A phenylalanine on a strand of the ATP synthase epsilon chain lay at the heart of the site addressed by this nanobody. Leucine and valine side chains of the target extended it into a nonpolar patch, bordered by several charged residues.

Target sequence: MAELNVEIVSEERSIWSGAASAVSARTVNGEIGILPGHTPMLAVLGDGEVVVRTTDGGTVTAQAHGGFFSVDHDRVVIAATSARLGDAAAA

Starting nanobody: QVQLQESGGGLVQAGGSLRLSCTTSGFTSSIFILSWFRQAPGEEREFVGAIIRSSGTTDYADSVKGRFTISRDNAKNTFYLQMNSLKTEDTAVYYCAALVLFETPRPRYSMYWGQGTQVTVSS

Co-folded model of the target and the binder:
């Protein structure tokens, strides 16, 4: 089963990592969605929510500010100067 | 293990140009992305731009697009930030930062930061 390996890094440390079926994020040029098999790319993060659809059918959200989003060979890295996980349990 | 040293900062008049260098050492072949950030007094650190080391793909913050260019010299383990048409708003400490991929014991990324170099743009 194809999957993404996702890591969210705040400054120098990882705040979340895991396997995903999809990731979406707000970039300065609009929303972007990433599925397995995506070609390498780099985008500037806008202010907004990163949404990770985990392979077990769940959702992880994070608020990210100041940085970039990358995908390469199904590895997705969100690197931001500030990021924090959202409250997904309220749903 | 990856060490970064910025150089080339200084005082420049508005409209001028300056080239910053980021010299890398340590596990430099493991650098996946090299990026530049800046921080002005009293401000949050701001993303400037980045380059994927292997492909040369770049992207930049809107505030610097068309004026700043990132490049690399793999033989010298050095990345550059060419800054043209400088404005007083560009005054800041500029940092390079490397996103490094470690393959063992499992793949993960870590970000390493340089100590920064001051750029001052006078009117």

Every structure and binding effect described here was computed, and none was measured. Residues are numbered sequentially along each chain, not by an antibody scheme.

At the outset that phenylalanine, target F68, was met by binder I33 from CDR1, F47 from the framework and M111 from CDR3. Each step introduced mutations into the current lead, the best nanobody up to that point.

## Step 1: S35I and L99I

For S35I in CDR1 with L99I in CDR3, the predicted outcome was a loss of affinity. Binder S35 had grazed target F68, and binder L99 had rested on target V77. Isoleucine branches close to the backbone and may have fitted poorly at either place, but the variant had no reliable binding geometry to confirm this. The starting design remained the lead.

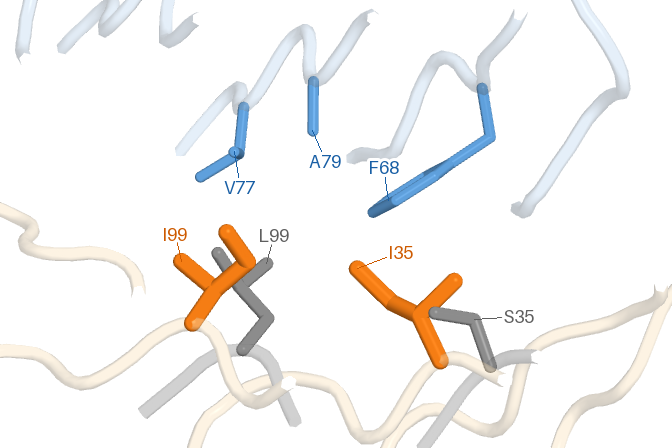
L99I and S35I beside target F68, V77 and A79, with old side chains in gray, new ones in orange and target residues in blue. Only one of the repeated predictions is pictured each time, with dashes for its possible hydrogen bonds; some don't hold up in repeat predictions, and the text doesn't count them.

## Step 2: I52M and S110Y

As a result of I52M and S110Y, predicted affinity was neither clearly gained nor lost. In CDR2, the longer methionine kept isoleucine's contact with target L42 and also reached target D72. In CDR3, tyrosine brushed target E12, where serine had lacked a steady partner. These additions apparently counted for little, and neither was kept.

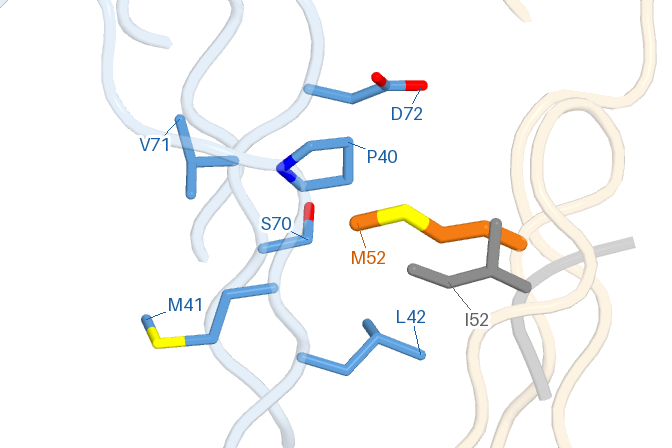
I52M near target P40, L42 and D72.

## Step 3: I33L, I52D and L101F

The modelled consequence of I33L, I52D and L101F for complex formation was a large loss. The original side chains had lain against target F68, L42 and R75, respectively, and the variant could not be placed with confidence. Aspartate would plausibly be unwelcome beside the target's nonpolar L42 and acidic D72, although any of the mutations could have contributed. All were discarded.

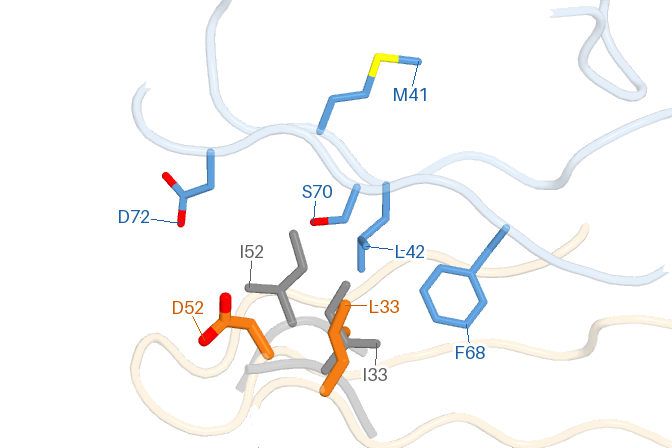
I33L and I52D with target L42, F68 and D72.

## Step 4: I52M and T57I

The I52M and T57I variant was predicted to gain affinity by a wide margin. Binder residue 52 shifted from target L42 to D72. Also in CDR2, T57 had only skimmed target L42, whereas I57 settled against target P40. Exchanging a hydroxyl for hydrocarbon suits the nonpolar face of a proline ring.

Since I52M had made little difference in step 2, T57I was the likelier source of the gain, alone or in concert with the methionine. The double variant became the current lead.

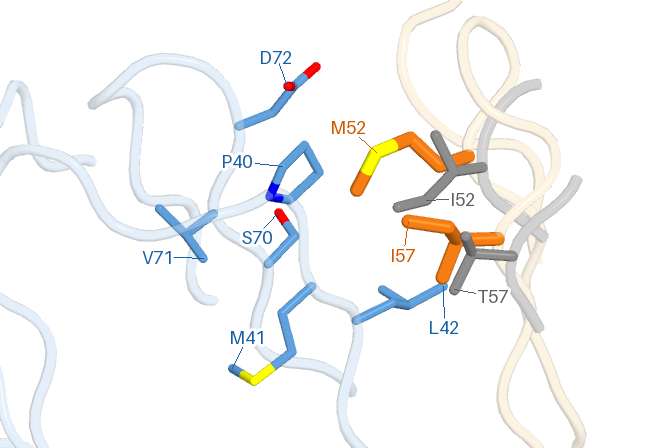
I52M and T57I alongside target P40, L42 and D72.

## Step 5: Y109H and S110Y

For Y109H with S110Y, both in CDR3, the prediction was essentially unchanged affinity. Binder Y109 had lain against target E7 and V77, with a backbone hydrogen bond to E7. Histidine preserved these contacts and added another hydrogen bond to that glutamate, while residue 110 stayed at the fringe of target E12. An exposed hydrogen bond often earns little because it replaces bonds to water. The lead was unchanged.

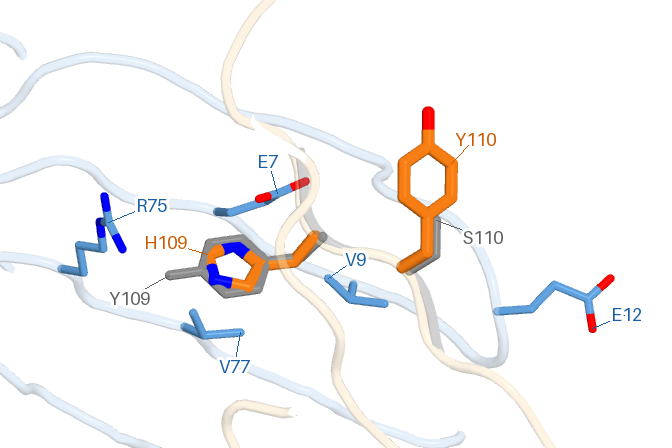
Y109H and S110Y near target E7, E12 and V77.

## Step 6: L99Y and S110Y

As a result of L99Y and S110Y, computed affinity fell. Binder L99 had bridged target F68 and V77; tyrosine kept F68 but traded V77 for A79. Binder residue 110 drifted from target E12, and among other rearrangements binder S35 and R45 left target F68 and T81.

S110Y had been tolerated in earlier pairings, so the likelier cause was a bulky, rigid ring in a space suited to leucine. Neither mutation was retained.

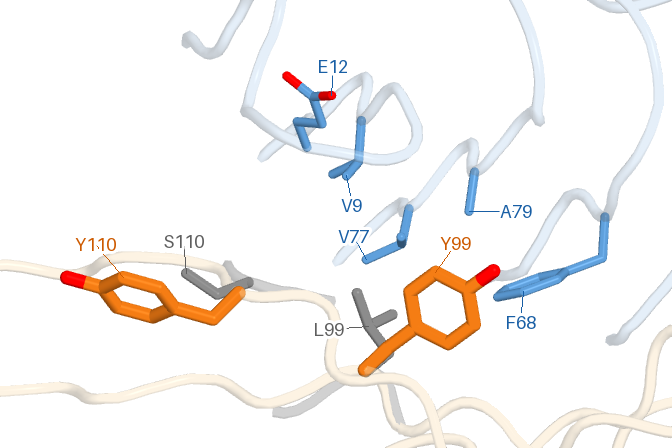
L99Y and S110Y with target E12, F68, V77 and A79.

## Step 7: I33Y, A50I and Y109N

I33Y, A50I and Y109N together brought a large predicted loss in complex formation. In the lead, binder I33 had rested on target F68, A50 in CDR2 had grazed target L42, and Y109 had covered target E7 and V77. No dependable pose emerged for the variant. Crowding over the nonpolar patch and removal of the ring at 109 were both possible causes, and the lead stood.

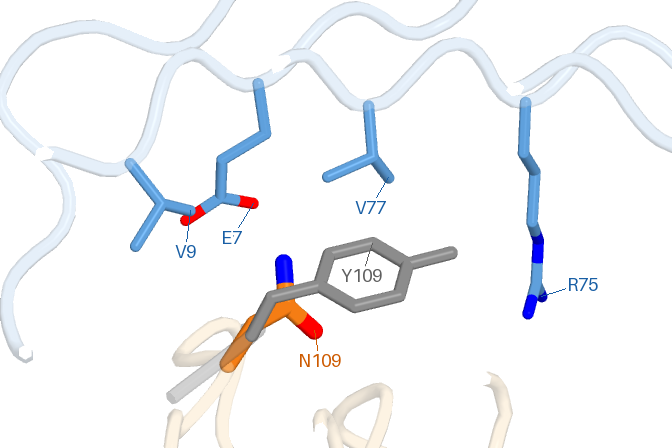
Y109N, with the variant laid onto the earlier design's pose, near target E7, R75 and V77.

## Step 8: R108E and S110N

The R108E and S110N variant roughly kept its predicted affinity. In CDR3, glutamate gave up arginine's faint contact with target E7, and asparagine lightly touched target R13 as well as E12. Binder Y109 also lost its backbone hydrogen bond to target E7, suggesting some tolerance along this polar edge. The mutations were not carried forward.

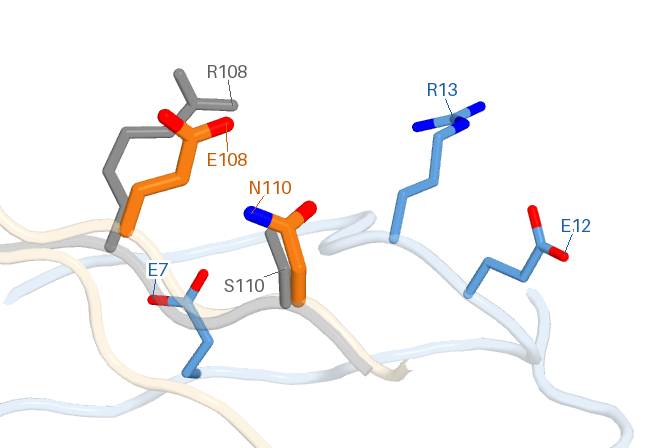
S110N and R108E beside target E7, E12 and R13.

## Step 9: Y109E and M111I

For Y109E with M111I, the predicted outcome was a large loss of affinity. Binder E109 still lay against target E7 and V77, but now put a negative charge beside that of E7. Binder M111 had contacted target E12 and F68, with a hydrogen bond between its backbone and that of E12; isoleucine met only target V9. Binder L99 also left target F68. Repulsion and poorer coverage of the phenylalanine may both have mattered, and the pair was dropped.

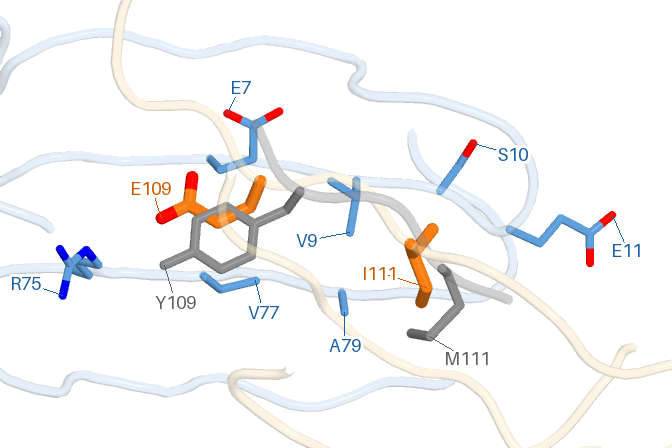
Y109E and M111I among target E7, V9, E11 and V77.

## Step 10: I33V and S110R

As a result of I33V and S110R, the binder gained predicted affinity. The smaller valine kept isoleucine's contact with target F68 and also met target L42. Arginine formed a salt bridge with target E12, which serine had scarcely reached. Either a better nonpolar fit or the charge pairing could account for the gain, and both mutations entered the current lead.

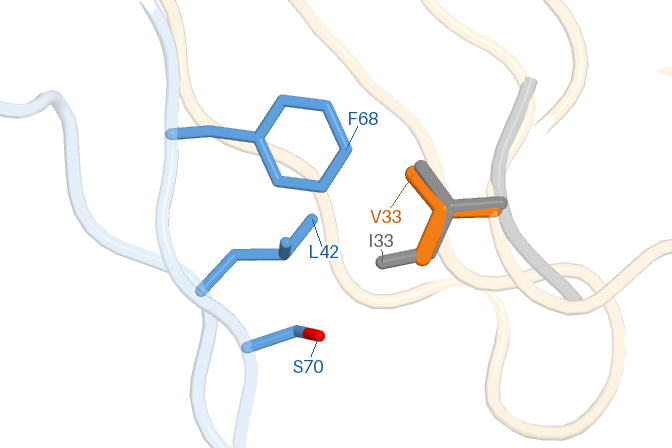
I33V with target L42, F68 and S70.

## Step 11: F32Y, V100A and Y109H

The computed consequence of F32Y, V100A and Y109H for complex formation was a gain. In CDR1, F32 had leaned on target D72; tyrosine kept that contact, added target S70 and V77, and hydrogen-bonded to S70. Binder H109 retained the contacts of Y109, adding a hydrogen bond to target E7 and packing against target R75. Residue 100 in CDR3 had no steady partner before or after.

Elsewhere, binder R108 reached target S14, while binder R45 left target T81 and binder E103 lost its salt bridge to target R75. No single mutation could be credited, and all three passed into the current lead.

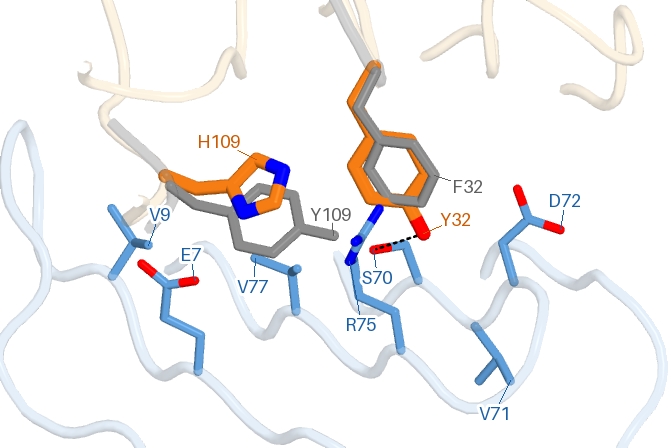
Y109H and F32Y near target E7, S70, D72, R75 and V77.

## Step 12: I51F and T58Y

The I51F and T58Y variant was expected to bind about as well as the lead. Both CDR2 positions only grazed target L42, before and after, so the rings apparently found little to cover. Elsewhere, gains such as a hydrogen bond from binder S54 to target D72 came with losses such as that from binder E44 to target H65. The lead stayed as it was.

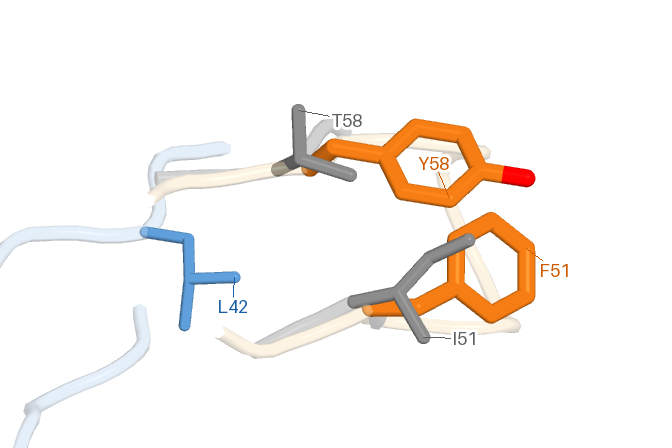
I51F and T58Y beside target L42.

## Step 13: V33I and D59W

For V33I with D59W, the prediction was a steep loss of affinity. Binder residue 33 contacted target L42 and F68 in either form. In CDR2, D59 had lain against target L42 and V44 and hydrogen-bonded to the V44 backbone. Tryptophan instead met target M41 and L42, bonding to the L42 backbone.

Binder M111 also lost its backbone bond to target E12, hinting that the large ring had displaced the nanobody, though the reversal at 33 may have contributed. Both mutations were rejected.

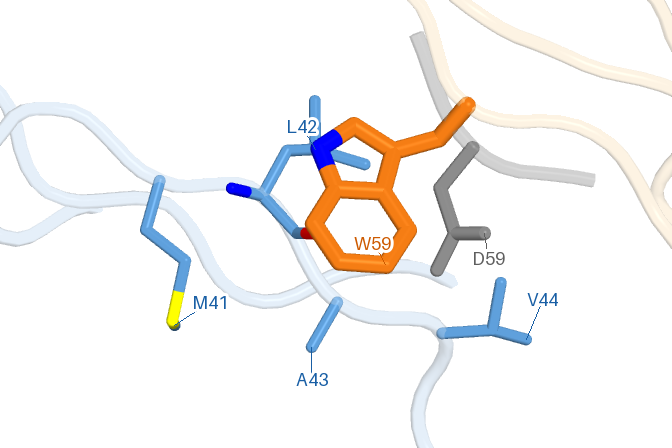
D59W along target M41, L42, A43 and V44.

## Step 14: Y32D and T58A

As a result of Y32D and T58A, modelled affinity was little changed. Aspartate surrendered all of tyrosine's contacts with target S70, D72 and V77, while binder residue 58 still skimmed target L42. Binder D59 also lost its hydrogen bond to target V44. The contacts did not explain so mild a result, which cautioned against treating Y32 as essential. The lead was retained.

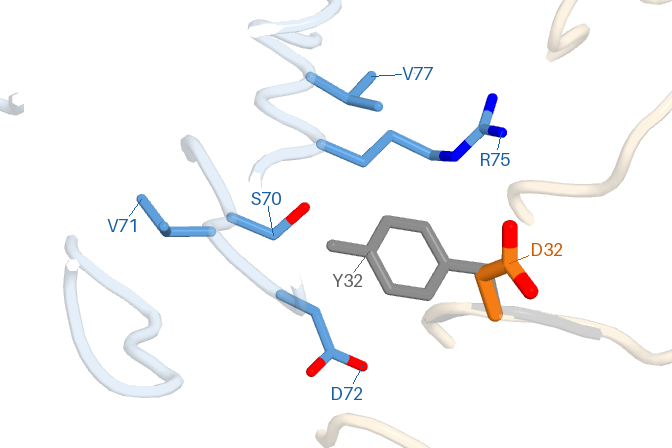
Y32D near target S70, D72 and V77.

## Step 15: D59M, L99Q and H109T

D59M, L99Q and H109T brought a large computed loss in complex formation. Binder M59 lay along target L42, A43 and V44 without aspartate's hydrogen bond. Binder Q99 kept target F68 but lost V77. Binder T109 kept target V77 and the backbone bond to E7, but lost the other contacts with target E7 and R75. A polar amide on the nonpolar patch and a smaller residue at 109 were plausible costs that could not be separated. None of the mutations was kept.

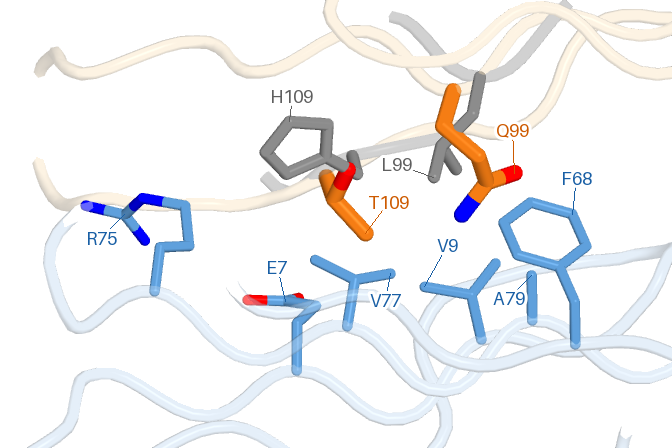
H109T and L99Q with target E7, F68, R75 and V77.

## Step 16: Y32L, I57R and R110Y

The Y32L, I57R and R110Y variant was predicted to lose affinity heavily. Leucine made none of tyrosine's contacts with target S70, D72 and V77. Binder R57 stayed on target P40 and bonded to its backbone, but lost isoleucine's contact with target L42, as did binder V33. Binder R110 by now only brushed target E12, and tyrosine did likewise.

Because losing the contacts of Y32 had been tolerated in step 14, suspicion fell on the charge at 57 and the changed packing around target L42, without proof. The variant was set aside.

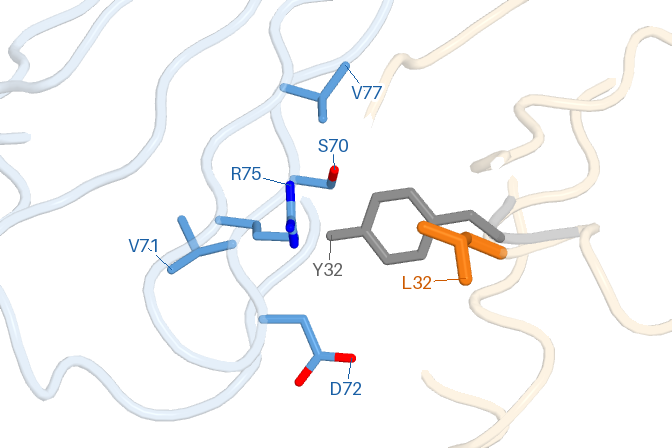
Y32L near target S70, D72 and V77.

## The resulting complex

The lead from step 11 was the best design overall, with predicted binding far better than that of the start. It carried F32Y, I33V, I52M, T57I, V100A, Y109H and S110R.

Final nanobody: QVQLQESGGGLVQAGGSLRLSCTTSGFTSSIYVLSWFRQAPGEEREFVGAIMRSSGITDYADSVKGRFTISRDNAKNTFYLQMNSLKTEDTAVYYCAALALFETPRPRHRMYWGQGTQVTVSS

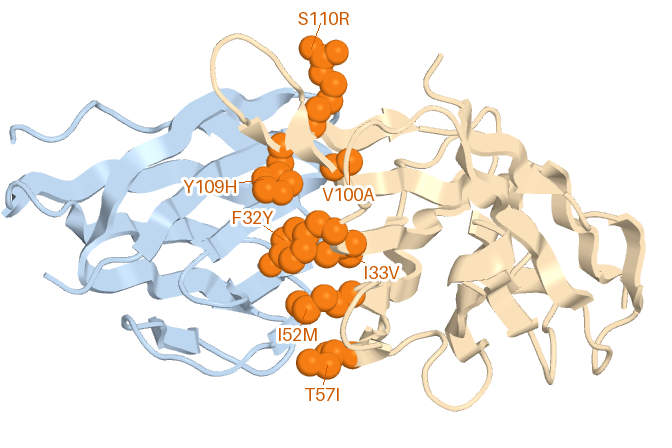
The whole final complex, with the target in pale blue, the binder in pale orange and side chains that differ from the start as orange spheres.

## What the target favored

The predictions favored nonpolar, moderately sized side chains around target F68, L42 and V77. On the binder these were valine at 33, leucine at 99 and methionine at 111, supported by a small S35 and framework F47. In CDR2 they favored isoleucine at 57 against target P40 and L42, accompanied by methionine at 52, with aspartate retained at 59 beside the target V44 backbone.

At the polar rim, the favored designs had a histidine or tyrosine ring at binder 109, against target E7 and V77. Tyrosine at 32 and arginine at 110 each arrived with a predicted gain, but the first proved replaceable and the salt bridge of the second did not persist. Binder positions 51, 58 and 108 tolerated the changes tried.

The predictions argued against replacing binder L99, adding bulk at 33, 35, 50 or 59, putting a charge at 52 or 57, setting an acid at 109 beside target E7, and disturbing the backbone bond between binder M111 and target E12. Each of these cautions was inferred from mutations made in combination.